# Designing a minibinder against a plant AP complex sigma subunit

How does a helical protein cover a surface where oily and charged groups sit side by side? This site, on the sigma subunit of a green plant AP complex, mixes leucine and phenylalanine with two kinds of acid, an arginine and loop backbone. Burying nonpolar surface is favorable, but polar groups buried with it need partners to replace water. All structures and outcomes here are model predictions, not experimental results.

Target sequence: MIKCFIVVNNTGVPRLTKFYEHCTPERQQELVRNVFEALHSRADGLCNFVEDAKRFGKGVKLIYRHFATLYFAALVDENESELGILDLIHVFVETLDSCFENVCELDLVFNSGKAYAVLDEIIMAGAVIETSSQAVLRRVDEIARAERFGVGIAHAK

Starting binder, 91 residues: DSPFARAARRILRKYGIEEGLGPQQISAMANMVIAAVEKGEEEKADMMLRKVHKYSVQAGMSKEVASEMVAEIRVAVEDYFAELRRRRRAQ

The two are predicted to dock like this:
Amino acid sequence: MIKCFIVVNNTGVPRLTKFYEHCTPERQQELVRNVFEALHSRADGLCNFVEDAKRFGKGVKLIYRHFATLYFAALVDENESELGILDLIHVFVETLDSCFENVCELDLVFNSGKAYAVLDEIIMAGAVIETSSQAVLRRVDEIARAERFGVGIAHAK
Amino acid sequence: DSPFARAARRILRKYGIEEGLGPQQISAMANMVIAAVEKGEEEKADMMLRKVHKYSVQAGMSKEVASEMVAEIRVAVEDYFAELRRRRRAQ
Repeated sequence: MIKCFIVVNNTGVPRLTKFYEHCTPERQQELVRNVFEALHSRADGLCNFVEDAKRFGKGVKLIYRHFATLYFAALVDENESELGILDLIHVFVETLDSCFENVCELDLVFNSGKAYAVLDEIIMAGAVIETSSQAVLRRVDEIARAERFGVGIAHAK
Repeated sequence: DSPFARAARRILRKYGIEEGLGPQQISAMANMVIAAVEKGEEEKADMMLRKVHKYSVQAGMSKEVASEMVAEIRVAVEDYFAELRRRRRAQ
């Protein structure tokens, strides 16, 4: 199960947060802080996963990529493949890059709704539901057109 | 902060505060441009300046003021890369 997906910048400011299990606002803020603290000091040559029972609990893995000024991170249980989650992060970033042309932090600041829409087409209830960036992009574009012309989101689901 | 980073932040605050940009928007704009410039990625810095113009206008800045702001930052970018090339030749 994917427990949450967090995008945080090089100074610890969250740009996108999604939690797939119940989590109080206080716990959400703590997890964002713990993710940033685990990642910001890591050398570029280290592996893309972290196990830290003190920060994240027993049986939880932090899997991440650093792209430009952003950390893209997932907290997952033991049922998720590390390589599978790295591929999911790649699909997410690739889809965002198609949406924004050279995706950057500012694109997320001004278009967080579209970034959440992309994520929601990849992950539902902590499970991966799509692995094709092209399929994700088509779905997101369809939803955006429907909302622009007053057609309900129900048509896009 | 480098002299370029200080200049970029100053210019973005000068125009952004007067034209209704929020502190997080100004910070994200600055961070993008500074990161590209300090990595020596001149074409990427130009792309980031085009995004600064685009999103400043979207946030309510007049097109004329956004162009003036970006032009001022671009002078600082060009000065940075001219100095970088000069130092590399002197070595």

Binder helix 2 initially meets target R15, C104, E105, L106 and F110, while helix 3 reaches the F100–N111 stretch. Mutations always refer to the binder. Each variant is built on and compared with the baseline, the best design so far.

## Helix 3 and the target loop

In silico, M48H, K51F and V52Y together should lower affinity sharply. No reliable complex emerges. In the baseline, M48 rests against target C104, V52 grazes L106, and K51 forms a salt bridge with D107 while hydrogen bonding to the backbone of F100, E101 and N102. Phenylalanine cannot make those polar bonds, a plausible cause, though the mutations are not separated.

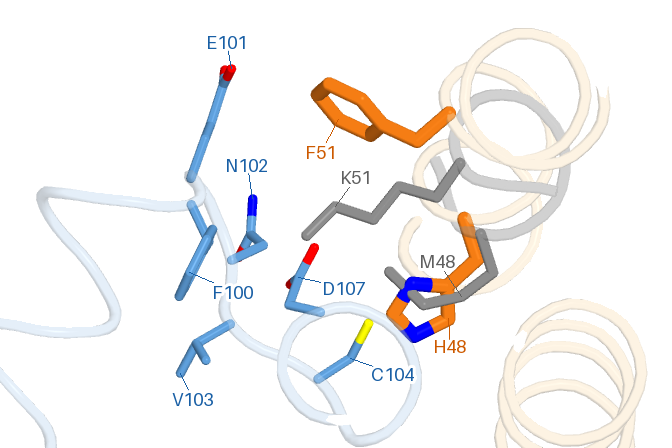
K51F and M48H laid onto the earlier pose near target F100–C104 and D107, with old side chains gray, new ones orange and target residues blue. Only one of the repeated predictions is pictured each time, with dashes for its possible hydrogen bonds; a bond that most other predictions lack is treated as absent in the text.

## Helix 2, from F110 to R15

The Q25I variant is predicted to bind more tightly and becomes the baseline. Both side chains lie against target F110, but isoleucine offers the ring a purely nonpolar surface, which probably suits it better than an amide. Binder Q58 also gains contact with F110 as M29 loses it.

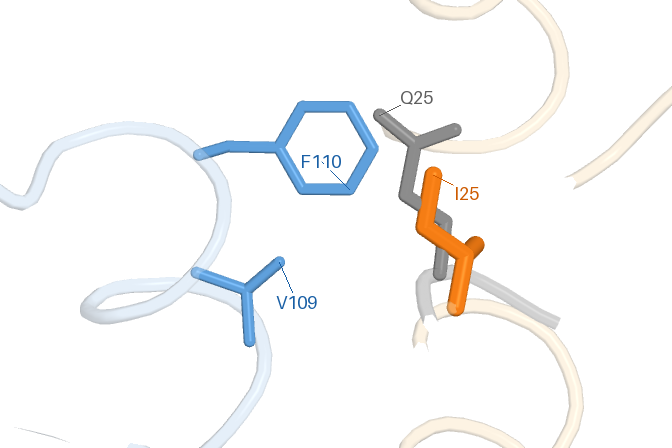
Q25I beside target V109 and F110.

With Q24M and N31K, the binder is expected to bind less tightly. Position 24 exchanges a hydrogen bond to target R15 for nonpolar contact with V13. K31 bonds to target T11, which N31 only brushed, and binder A28 loses contact with E105. The gains apparently fail to cover the losses.

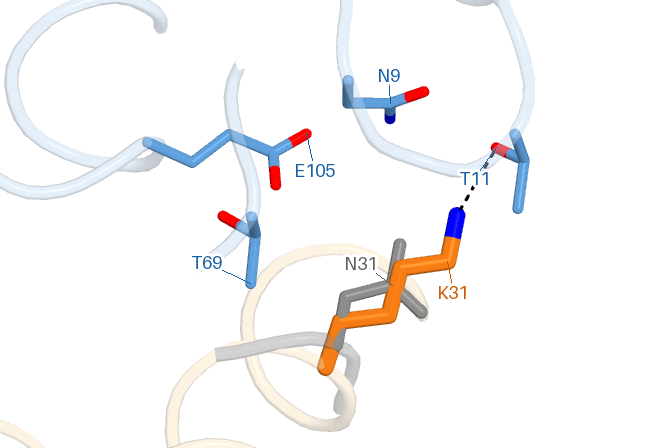
N31K near target N9, T11, T69 and E105.

## Helices 3 and 4

Introduced together, S56T and F81L improve predicted affinity, and both are carried forward. Neither position, in helix 3 and helix 4 respectively, touches the target steadily before or after, so direct contacts do not explain the gain. Elsewhere, binder S27 acquires a hydrogen bond to R15 and M47 replaces M48 against C104, suggesting a small resettling of the helices.

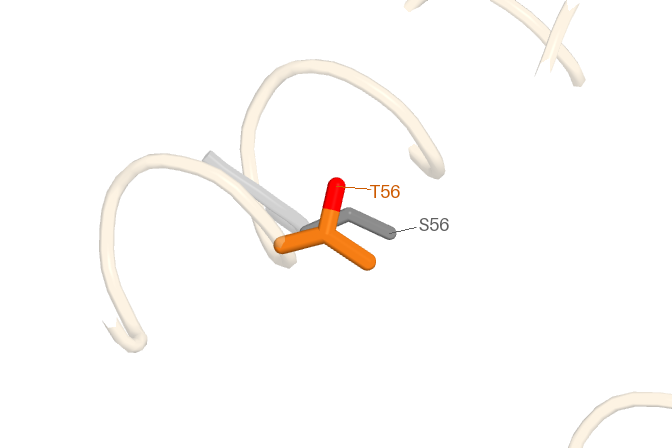
S56T, with the old binder laid onto the new pose and no target residue close enough to draw.

With K51E and Y55M installed, the model expects a far inferior binder and cannot place it with confidence. K51 and Y55 both bond to target D107 in the baseline, and Y55 also leans on F110. Glutamate would put negative charge beside that aspartate and the loop carbonyls, while methionine lacks tyrosine's hydroxyl. Either change could contribute.

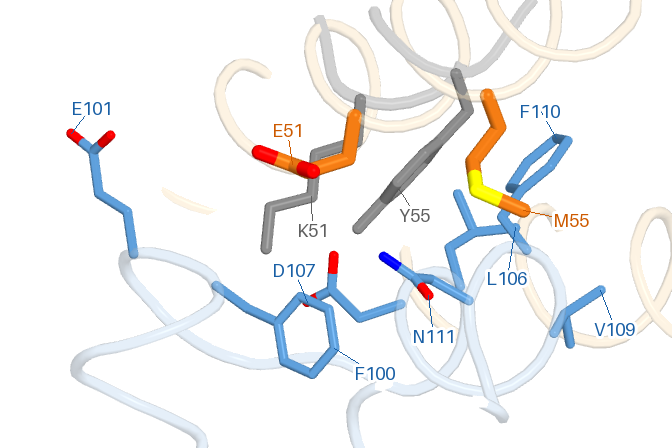
K51E and Y55M laid onto the earlier pose near target F100, E101, D107 and F110.

## Around target E105 and L106

In the N31S, Y55G and A82E variant, the predicted bond with the target is stronger, making this the new baseline. Position 31 trades contact with target T69 for a hydrogen bond to E105. Glycine at 55 gives up the bond to D107 and only skims F110, while binder K51 and V52 now meet L106. Position 82, in helix 4, stays clear of the target. Removing the tyrosine may let helix 3 settle closer, but no mutation can be credited alone.

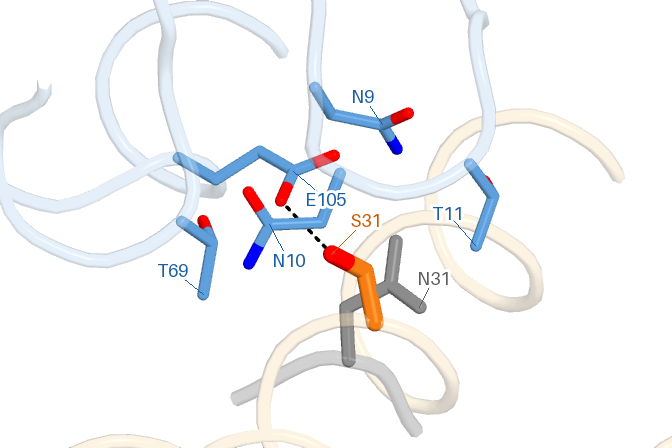
N31S near target N9, T69 and E105.

In silico, S31E with V52A should weaken binding greatly. The binder has no dependable placement. Glutamate would replace the serine's hydrogen bond with a charge that repels target E105, and alanine would shorten the side chain covering L106.

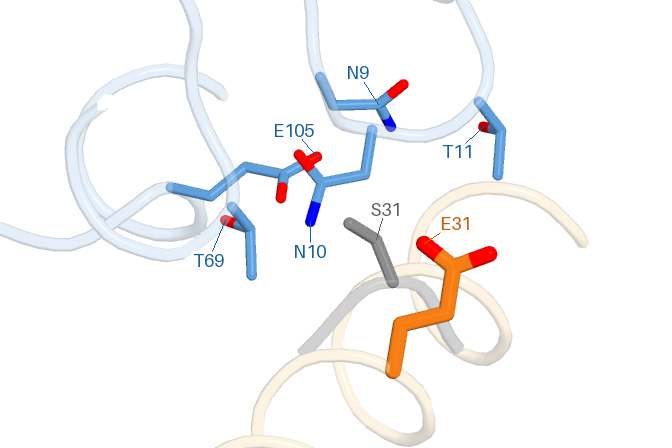
S31E near target N9, T69 and E105.

The S31P, K51R and Q58W variant is predicted to bind much less tightly. The pose shifts. Proline loses the E105 bond and may distort helix 2. R51 keeps the D107 salt bridge but bonds to the backbone of target N102 instead of F100 and E101. W58 reaches F100, where Q58 merely brushed N111, yet binder M32 loses C104 and E105.

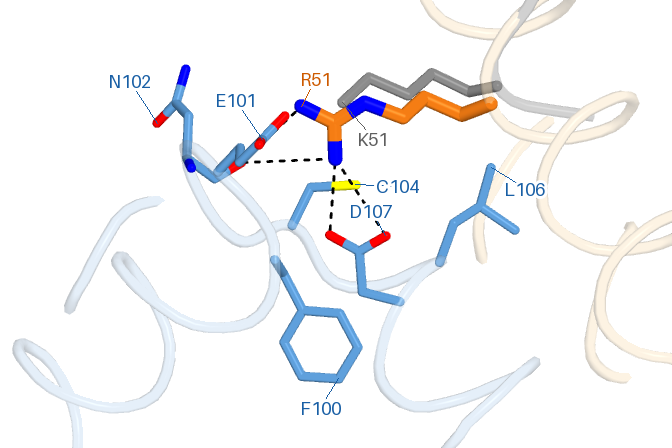
K51R near target F100–N102 and D107, with the old binder laid onto the new pose.

With S31R, M32R and M48I, binding is expected to be far weaker, and the model settles on no convincing complex. Baseline M32 nestles among target T69, C104, E105 and L106, so arginine there would push a charge into a partly nonpolar recess. The serine that bonds to E105 is also gone. M48 had only marginal contact with L106.

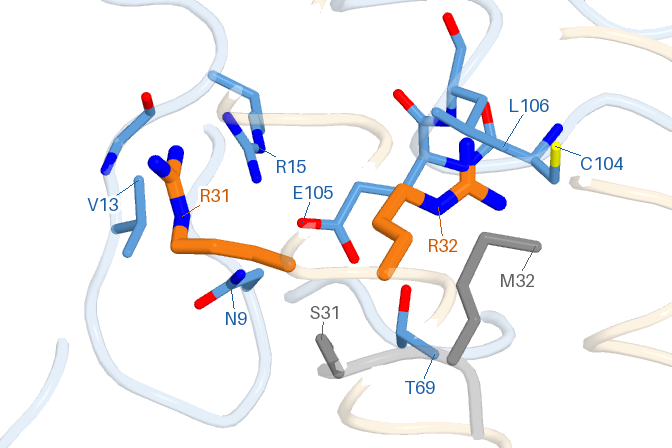
M32R and S31R laid onto the earlier pose near target R15, T69 and C104–L106.

Introduced together, A28W and M32Y severely compromise predicted affinity. A28 sits against target E105 and L106. Tryptophan keeps those contacts and adds C104, but the pose moves, Y32 loses the contacts methionine made, and binder S27 and S31 lose their hydrogen bonds. The rings probably demand more room than this face offers.

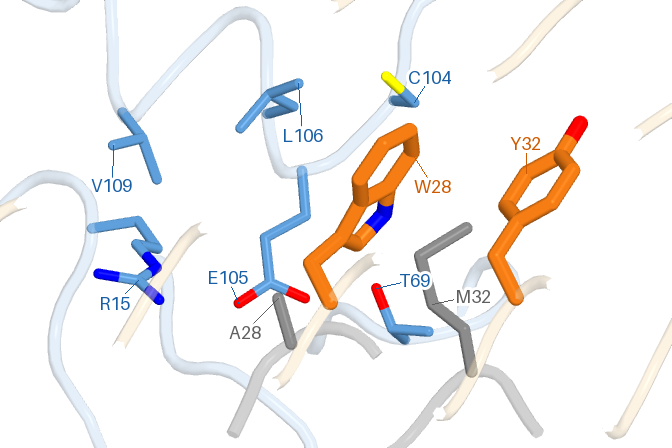
A28W and M32Y near target R15, T69 and C104–L106.

With S31Y alone installed, the binder is predicted to be markedly inferior. Tyrosine lies against target T11 instead of bonding to E105. Binder S27 and the Q24 backbone both lose their bonds to R15, and M32 leaves T69. One bulky residue seems enough to unsettle this stretch of helix 2.

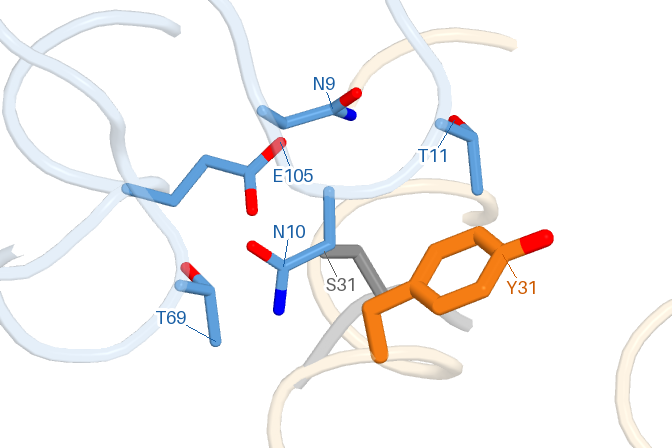
S31Y near target T11, T69 and E105.

## Across helices 2 and 3

In the L21W, A28E and K51I variant, the computed bond with the target is much weaker. Its placement is uncertain. L21 had only grazed target V109 and F110. The other mutations put an acid beside E105 and remove the amine that serves D107 and the loop backbone, both plausible liabilities.

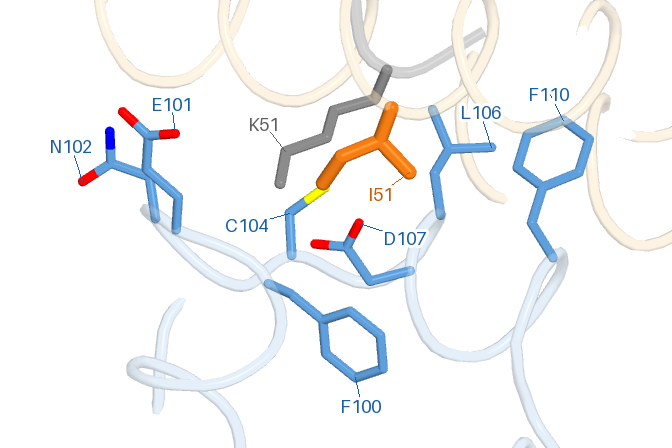
K51I laid onto the earlier pose near target F100, E101, L106 and D107.

In silico, S31R, M48Y and G55W should reduce affinity substantially. The new contacts look attractive: R31 forms a salt bridge with target E105, Y48 meets C104, and W55 touches F100, F110 and N111 while bonding to D107. However, R31 also approaches the positive R15, which loses its bonds to binder S27 and the Q24 backbone, though it gains the Q24 side chain. Repulsion and crowding may outweigh the additions.

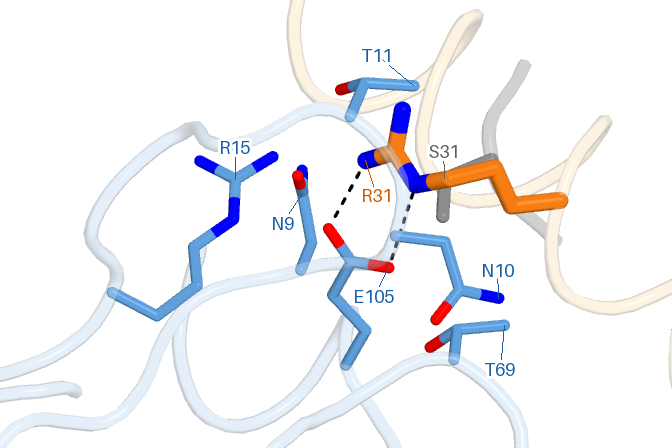
S31R near target N9, R15, T69 and E105.

The M32S and G55D variant is predicted to bind far less tightly. The model offers no trustworthy arrangement. Serine is too short to fill methionine's place against target C104 and L106, and aspartate would add an acid near F110 and D107. Their separate costs are unknown.

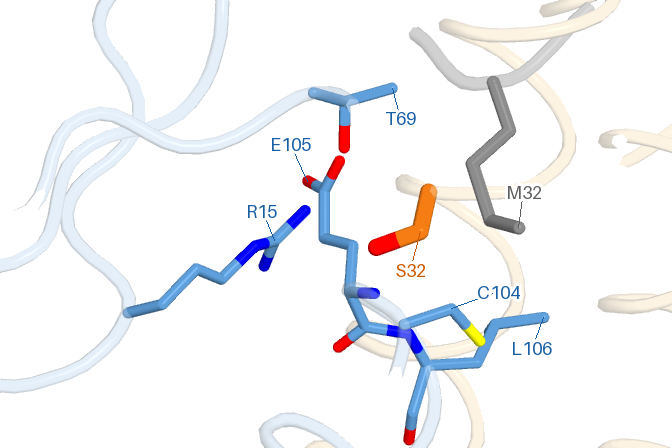
M32S laid onto the earlier pose near target T69 and C104–L106.

## Beside target C104 and E105

With M47V, the binder is expected to bind about as tightly, and the baseline stays. Methionine in helix 3 touches target C104, whereas the shorter valine makes no lasting contact. That contact therefore appears to contribute little.

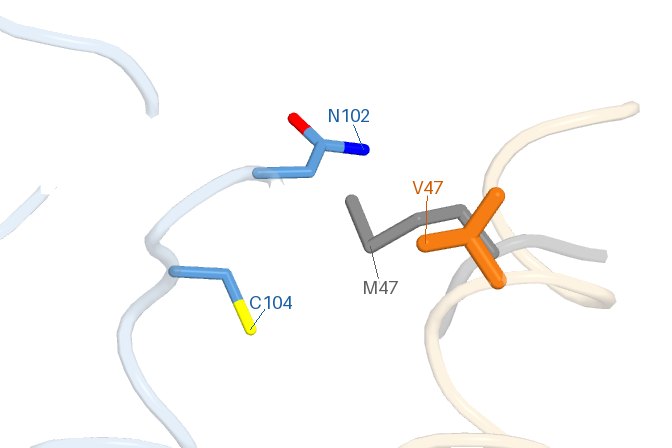
M47V near target N102 and C104.

Introduced alone, A28E heavily compromises predicted affinity. Position 28 leaves target E105 and L106 to form a salt bridge with R15. The pose shifts, and R15 loses its bonds to binder S27 and the Q24 backbone. The new ion pair apparently cannot repay the loss of alanine's close fit.

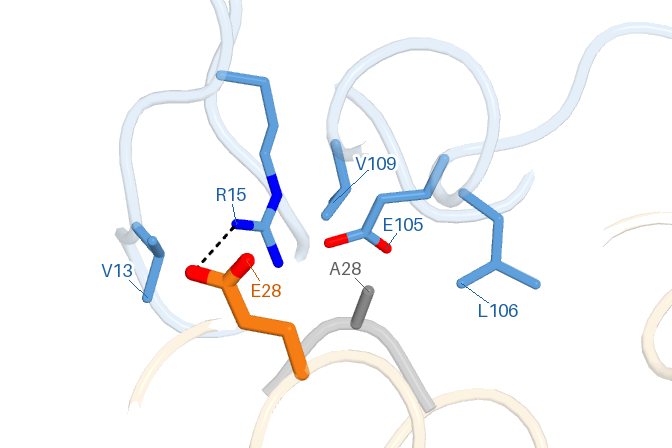
A28E near target R15, E105 and L106.

## What the target wants

The best design carries Q25I, N31S, Y55G, S56T, F81L and A82E. It has a confidently modelled interface and is predicted to bind far better than the start.

Final sequence: DSPFARAARRILRKYGIEEGLGPQIISAMASMVIAAVEKGEEEKADMMLRKVHKGTVQAGMSKEVASEMVAEIRVAVEDYLEELRRRRRAQ

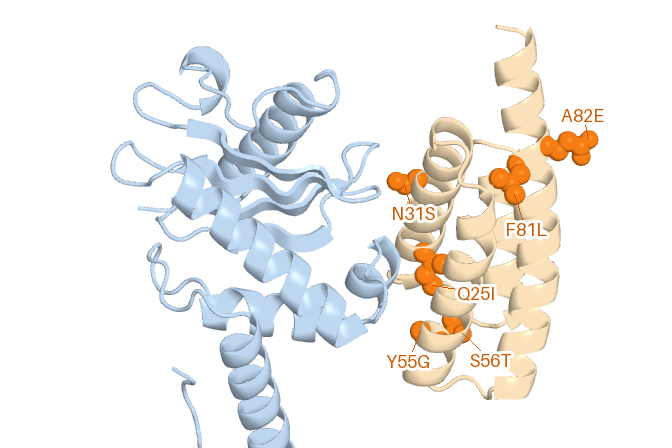
The final complex, with the target pale blue, the binder pale orange and side chains that differ from the start as orange spheres.

On helix 2, the predictions favor nonpolar isoleucine at 25 against target F110, small alanine at 28 against E105 and L106, and a short hydrogen bond donor, serine, at 31 for E105. Flexible M32 covers the surface around C104 and L106, while S27 and the Q24 backbone hold R15.

On helix 3, they favor lysine at 51 for target D107 and the loop backbone, V52 against L106, and T56, which in this design touches F110. Position 55 can do without a side chain, and 47 tolerates valine. The case for K51 and M32 is indirect, since neither is ever mutated alone.

The predictions argue against bulk at 31 and acid at 28 and, less directly, against rings at 28 and 32 or acids facing E105 and D107. An added salt bridge is a poor trade here when it displaces the surrounding contacts.